The binder in this story covers a patch of the CcgAII protein from Enterobacterales that is part helix and part loop. On one side, a short cysteine-containing loop runs between helical stretches bearing tyrosines, glutamines and a glutamate. On the other, loops near the C-terminus offer glycine, leucine and proline. The binder is a 93-residue minibinder. Every structure here is computed, and every verdict on binding comes from a prediction of the interface, with nothing measured.

Target sequence: MCEYHDYEIINKYRNIFSELSKTEQSRCGCVYEMYQRNLSTAIDGYLSELTQEDKRKVIQLARAEFDYISPEEITEAIRQNQEDGYCSHGLDPNCCPLGCGDI

Starting binder sequence: SNHLKNMKEKFKLQLLQMKRVADEKTKKSLDKLDELIDSPEFDKKSELEKAEIYKEGLEKIKSNVKPDKETKKLLQKINFAIKVAELYIEENQ

Predicted structure:
Amino acid sequence: MCEYHDYEIINKYRNIFSELSKTEQSRCGCVYEMYQRNLSTAIDGYLSELTQEDKRKVIQLARAEFDYISPEEITEAIRQNQEDGYCSHGLDPNCCPLGCGDI
Amino acid sequence: SNHLKNMKEKFKLQLLQMKRVADEKTKKSLDKLDELIDSPEFDKKSELEKAEIYKEGLEKIKSNVKPDKETKKLLQKINFAIKVAELYIEENQ
Repeated sequence: MCEYHDYEIINKYRNIFSELSKTEQSRCGCVYEMYQRNLSTAIDGYLSELTQEDKRKVIQLARAEFDYISPEEITEAIRQNQEDGYCSHGLDPNCCPLGCGDI
Repeated sequence: SNHLKNMKEKFKLQLLQMKRVADEKTKKSLDKLDELIDSPEFDKKSELEKAEIYKEGLEKIKSNVKPDKETKKLLQKINFAIKVAELYIEENQ
């Protein structure tokens, strides 16, 4: 019974996240960090509707198949980029296609 | 918006991001792909052909990368670039 419920939950969210991933691939084109962050933020919206037990299982799916990172991990990644001299997208600010280094 | 209008500029950016997280062996393979897309012969290709050549090059590089903790970030970027190219190819055939 529990295994059958888990299968249904995982399948449901795999389908949802697959559509989100396709959308973000189209939007983000060439900047992986934007793809990962936008997809992870969209996934967070779905996590908020789940029980704690189901949430844990869906997070495992998201991490394994959709490169999910938490809001805390996003913040740390941005901080680490800044410390290393990169823009929030992990690029040289002078070469960032989003204009992060423009004066 | 999007400052990158042509395929070559997009590919060059993706390759730069991959090389930052790649080991030395894989960096050499990425450099060879980088040289290919800089060639005049590549510049003469259609955008569809460019996407096909780039995707093929990435798939070959990916096949030589062992999946583990050390290569996770590299493979995430390679897989993303392959999927973006696949979407373009699908939409333009």

At the outset, the binder's helix 1 lies across the target's C30, L91 and P97, while its helix 5 faces the target's Q25 to Y35 stretch and reaches D67. Each step makes one or more substitutions in the binder and is compared with the reference, meaning the best design so far.

Step 1, R20E, leaves predicted binding about the same. In helix 1, the arginine rests against the target's Y86 and hydrogen-bonds to the backbone of G90, whereas glutamate only grazes Y86. Since even a charge reversal is tolerated, those contacts seem to add little here. The starting design remains the reference.

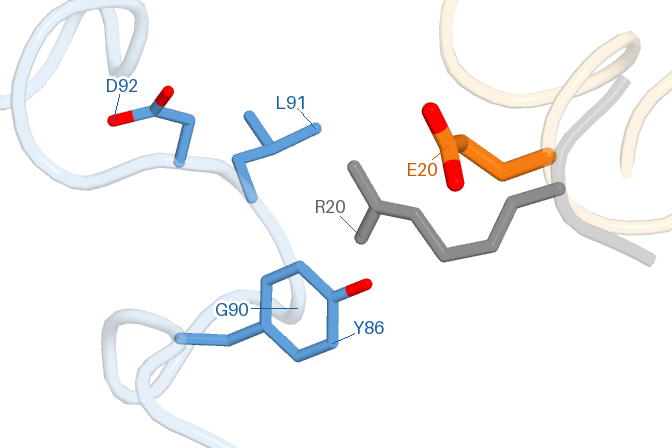
R20E beside the target's Y86, G90, L91 and D92, with the old side chain in gray, the new one in orange and target residues in blue. Here and below, any dashes link polar atoms that lie close in one sampled model; a bond that most other predictions lack is treated as absent in the text.

Step 2, F80G+K83A+V84F, ranks far worse. All three sit in helix 5, where F80 nestles among the target's Q25, G29, C30, V31, Y32 and Y35, K83 brushes Q25, and V84 touches G29. The variant cannot be placed reliably on the target. Losing the aromatic ring is a plausible cause, though the substitutions cannot be judged separately.

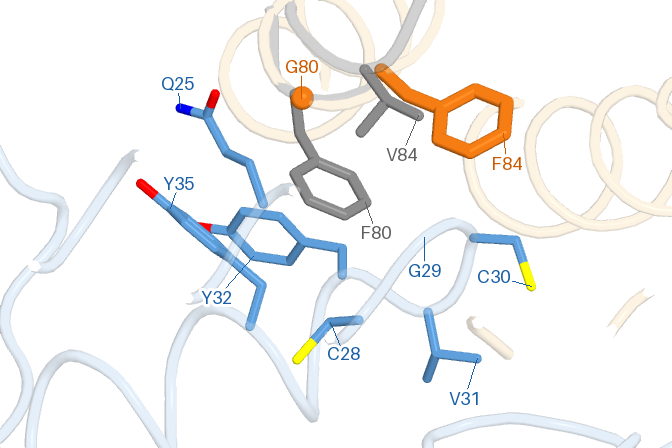
F80G and V84F, laid onto the earlier design's pose, near the target's Q25, C28 to Y32, and Y35.

In step 3, R20L, predicted affinity is essentially unchanged. Leucine gives up the hydrogen bond to the target's G90 and makes only glancing contact with G90 and L91. Positive, negative and nonpolar side chains have now fared alike at this position.

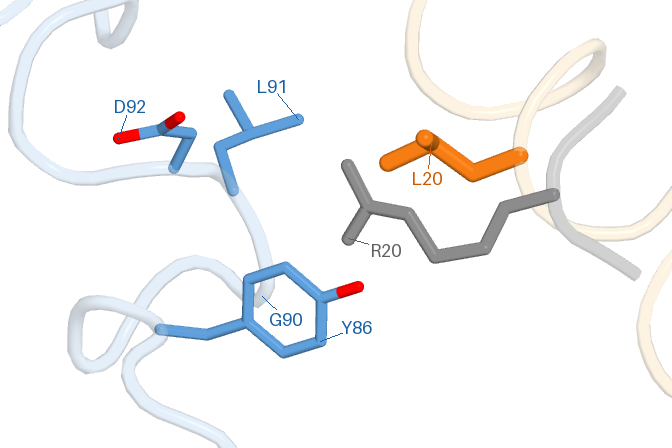
R20L with the target's Y86, G90, L91 and D92.

With Q76L in step 4, computed binding goes down. The helix 5 glutamine lies against the target's Y32 and D67 and hydrogen-bonds to Y32. Leucine keeps both neighbors but cannot make that bond, and a new one from the binder's Q17 to the target's H89 backbone does not make up the difference. This spot appears to favor a polar tip.

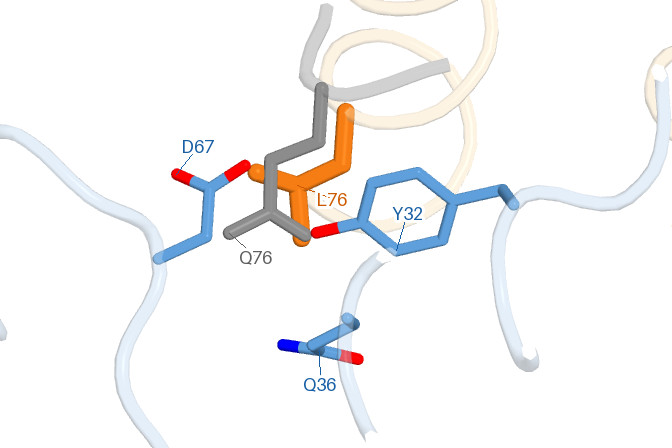
Q76L with the target's Y32, Q36 and D67.

Step 5, F80I, scores below the reference. Isoleucine still meets the target's Y32 and Y35 but loses Q25, G29, C30 and V31, although the binder's L13 and Q17 now touch V31. A short, branched side chain probably cannot fill the space that the flat ring occupies.

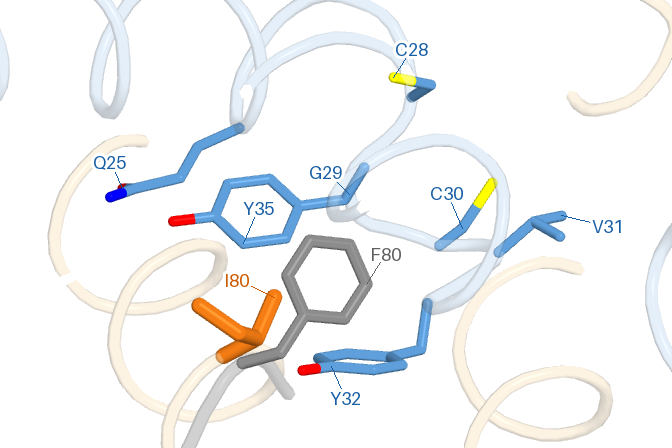
F80I among the target's Q25, C28 to Y32, and Y35.

Step 6 combines K10E+Q17H+F80M, and predicted binding is much weaker. In the reference, K10 leans on the target's C30, Q17 hydrogen-bonds to E33 and touches L91, and F80 fills its hollow. With both helices altered, the prediction finds no dependable arrangement for the complex, so there are no new contacts to show which substitution matters.

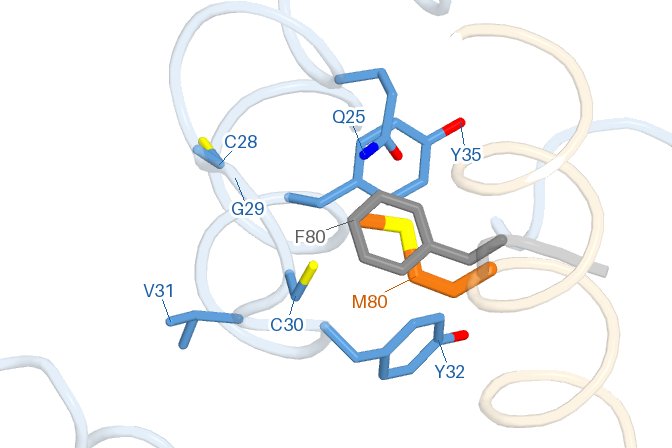
F80M with the target's Q25, C28 to Y32, and Y35.

Q14N, step 7, ranks about level with the reference. The shorter amide in helix 1 stays against the target's C30 but loses the hydrogen bond to the G29 backbone. Elsewhere, the binder's Q17 gains bonds to the target's Y32 and H89 backbones, R20 settles against G90, and F80 slips off C30. The gains and losses may simply cancel.

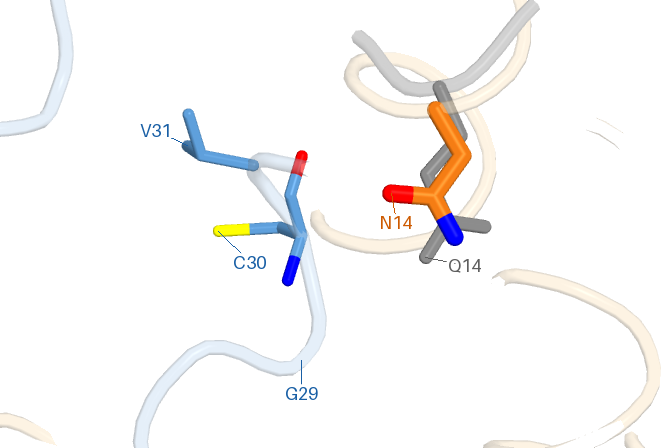
Q14N beside the target's G29, C30 and V31.

Step 8 is V84Q, and predicted binding is stronger. Where valine merely touches the target's G29, glutamine hydrogen-bonds to the backbones of both Q25 and G29. Exposed backbone groups need polar partners, and a long amide likely suits them better than a short hydrocarbon. The binder's Q14 loses its own bond to G29, yet the variant becomes the new reference.

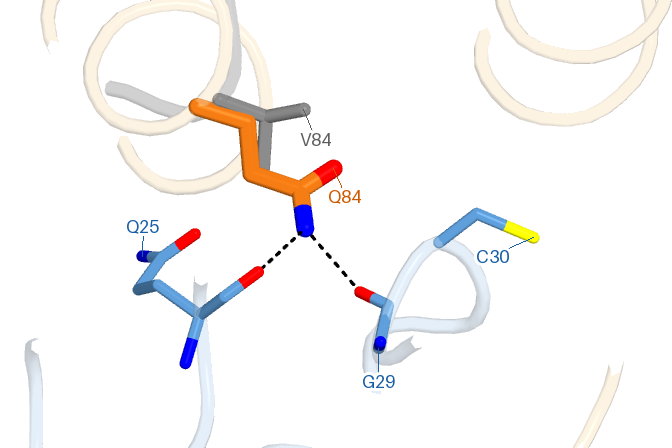
V84Q with the target's Q25, G29 and C30.

At step 9, F80P, computed binding goes down sharply. The phenylalanine's contacts with the target's Q25, C30, V31, Y32 and Y35 give way to a complex that cannot be modelled with confidence. Proline removes the aromatic ring and lacks the backbone NH that a helix relies on, so it may damage both the interface and helix 5.

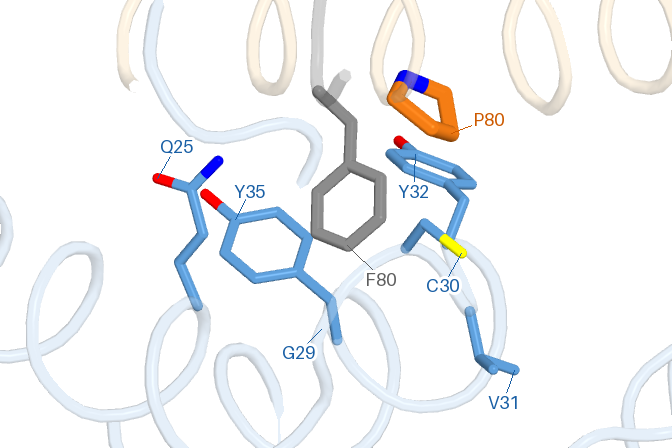
F80P near the target's Q25, G29 to Y32, and Y35.

Step 10, K77F, has lower predicted affinity. The helix 5 lysine lies along the target's Y32 and forms a salt bridge with E33, and phenylalanine retains only the Y32 contact. A bulky, rigid ring may sit awkwardly beside that tyrosine, though the contacts alone do not establish the cause.

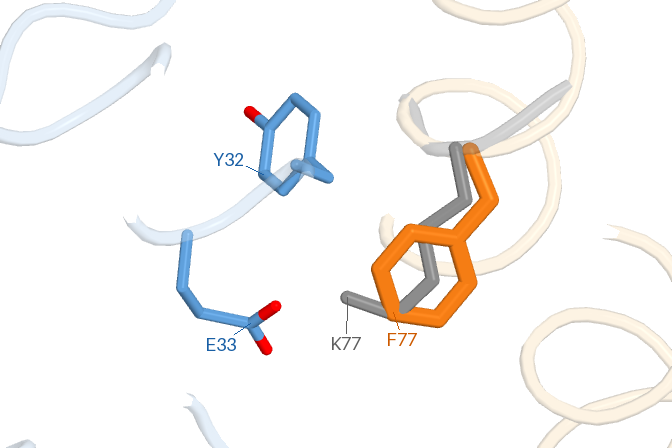
K77F with the target's Y32 and E33.

Step 11, Q14K, ranks worse. In the current reference, the glutamine hardly reaches the target's C30, while lysine makes firmer contact with it. The contacts therefore do not explain the result, though a charge may be unwelcome next to this cysteine.

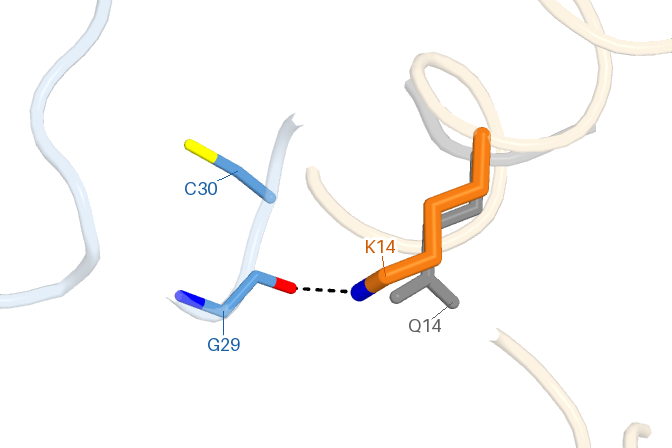
Q14K beside the target's G29 and C30.

For Q17W in step 12, predicted binding is weaker. Tryptophan preserves the contact with the target's L91 but drops the hydrogen bond to E33. The binder's K10 also comes off C30 and its L13 off L91, while L87 picks up the target's K22. The large ring seems to trade away a polar link and unsettle the rest of helix 1.

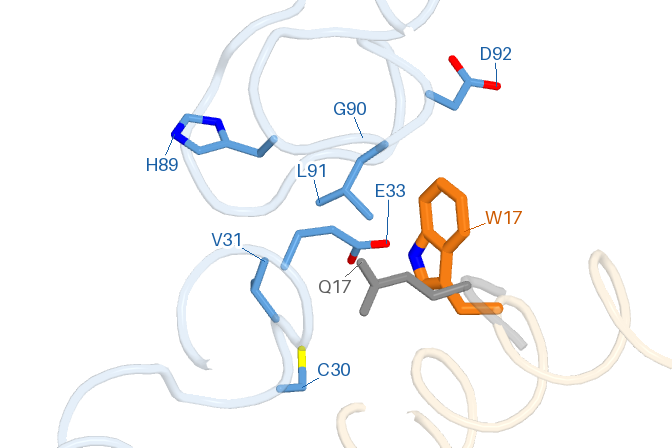
Q17W among the target's C30, V31, E33 and H89 to D92.

Step 13, L13V, makes no real difference to computed binding. The smaller side chain in helix 1 still touches the target's C30 and P97 but no longer reaches L91, and the binder's Q76 gains a hydrogen bond to the target's D67. This nonpolar position evidently tolerates some trimming, but the reference keeps leucine.

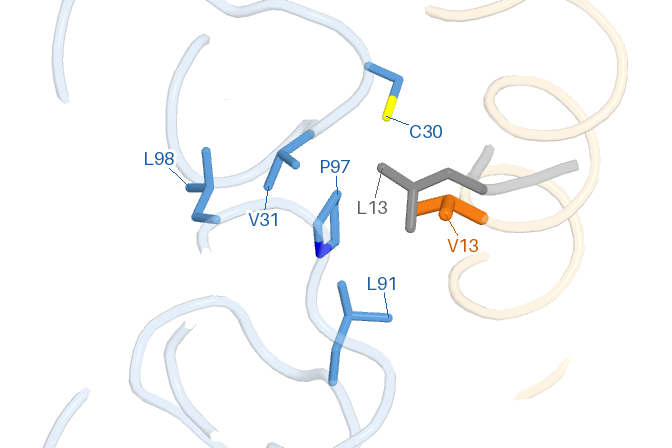
L13V with the target's C30, V31, L91, P97 and L98.

Step 14, K77I, scores above the reference. Like phenylalanine, isoleucine keeps the contact with the target's Y32 and forfeits the E33 salt bridge, so that bridge is not essential. The binder's Q84 also loses its bond to the target's G29. No gained contact explains the improvement, but a compact aliphatic group may fit against the tyrosine better than either lysine or a second ring. K77I joins V84Q in the reference.

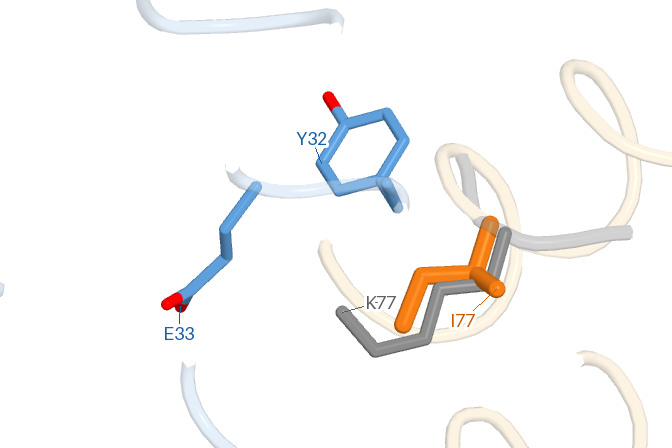
K77I with the target's Y32 and E33.

In step 15, K73R+F80M+K83L, predicted affinity is lower. Along helix 5, arginine keeps the lysine's Y32 contact and E33 salt bridge and adds a hydrogen bond to the target's Q36. Leucine touches Q25 just as K83 does. Methionine holds on to C30, Y32 and Y35 and bonds to Q25 through its backbone, but loses the ring's packing against Q25, C28 and V31. That loss echoes F80I and is the likeliest cause, although it is not tested alone.

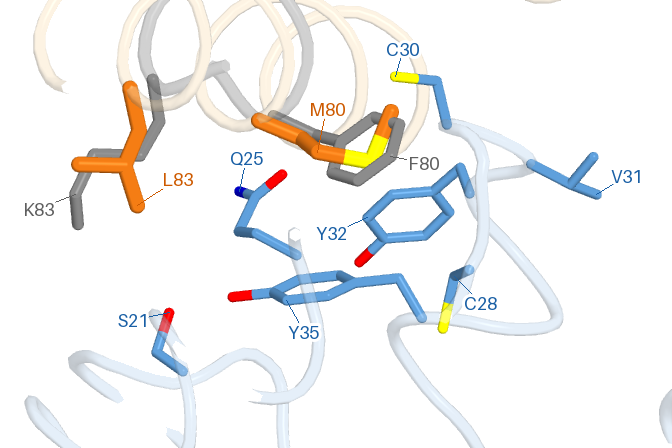
F80M and K83L with the target's S21, Q25, C28, C30 to Y32, and Y35.

Step 16, Q17I, ranks far worse. In this reference, the glutamine hydrogen-bonds to the target's C30 and Y32 backbones and touches L91. Isoleucine keeps only L91, probably leaving those backbone groups without a partner. Together with Q17W, this suggests that nonpolar contact cannot replace the amide's hydrogen bonds.

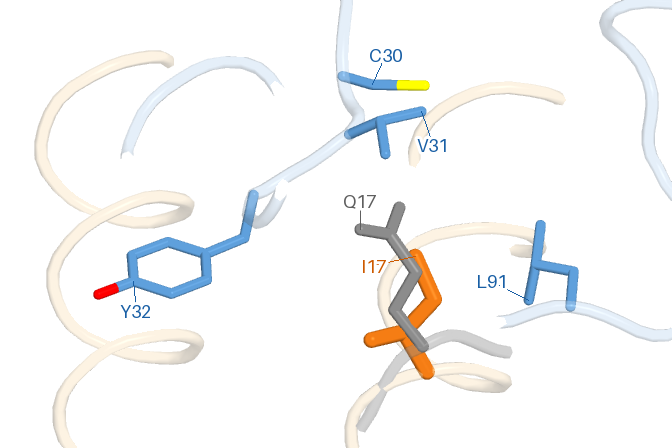
Q17I with the target's C30, V31, Y32 and L91.

With Q14L+L16M+K83R in step 17, computed binding goes up. In helix 1, L14 sits against the target's C30, which glutamine only skims, and M16 reaches C95 from a position that had no lasting contact. In helix 5, R83 touches the target's Q25 more lightly than lysine does. The binder's R20 also gains a salt bridge with the target's D84. Nonpolar contact with the cysteines is a plausible benefit, but no single substitution can take the credit, and all three enter the reference.

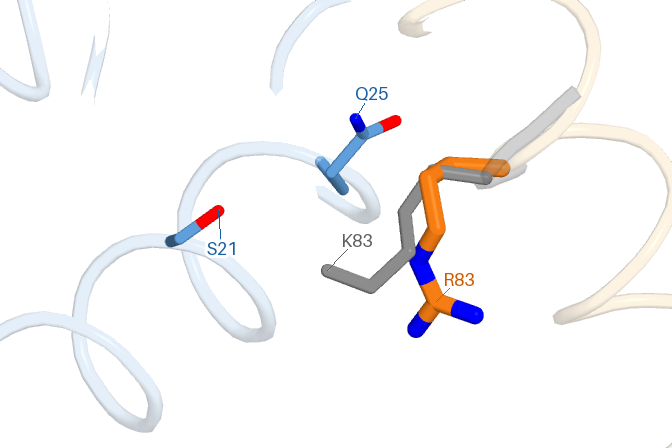
K83R beside the target's S21 and Q25.

Step 18, M16F, leaves predicted affinity about where it was. The ring exchanges methionine's contact with the target's C95 for Y86 and L91, while the binder's K73 swaps its E33 salt bridge for a hydrogen bond to Q36. Either nonpolar side chain seems able to find partners here, and methionine stays.

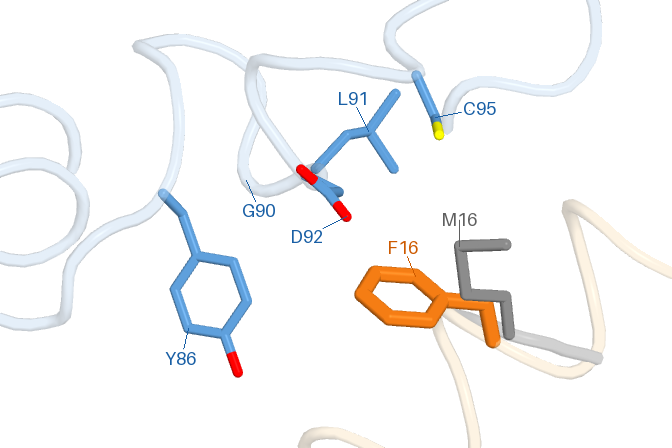
M16F with the target's Y86, G90, L91, D92 and C95.

The best design overall is the one from step 17, carrying Q14L+L16M+K77I+K83R+V84Q. It ranks far better than the start, and its interface is predicted with confidence.

Final binder sequence: SNHLKNMKEKFKLLLMQMKRVADEKTKKSLDKLDELIDSPEFDKKSELEKAEIYKEGLEKIKSNVKPDKETKKLLQIINFAIRQAELYIEENQ

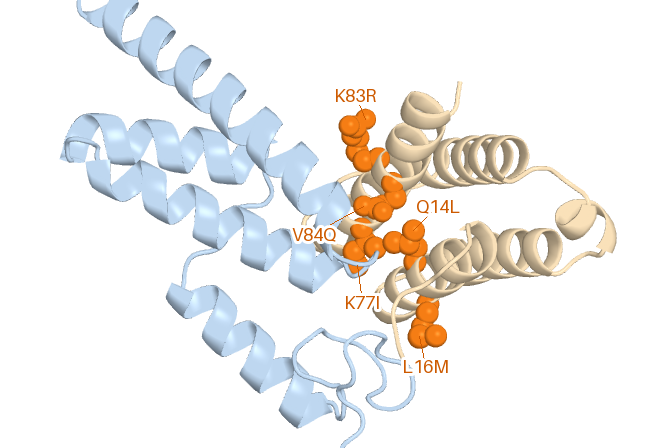
The final complex, with the target in pale blue, the binder in pale orange and the side chains that differ from the start as orange spheres.

For this target, the predictions favor an aromatic anchor flanked by well-placed amides. On helix 5, the binder's F80 fills the hollow lined by the target's Q25, C28, C30, V31, Y32 and Y35, and every variant that replaces it ranks worse. Glutamines supply the hydrogen bonds: the binder's Q17 to the target's C30 and Y32 backbones, Q76 to Y32 and D67, and Q84 to Q25. Binder position 77 does best with compact, nonpolar isoleucine against the target's Y32, while neighboring K73 pairs with E33.

On helix 1, nonpolar side chains at binder positions 13, 14 and 16 cover the target's C30, L91, C95 and P97, with some latitude in size at 13 and 16. Support for L14 and M16 comes from a combined change. R20 makes several polar contacts in the final model, but it proved replaceable in the starting design. The predictions argue against giving up the ring at binder position 80, putting hydrophobic residues in place of the glutamines at 17 and 76, and using phenylalanine at 77 or lysine at 14.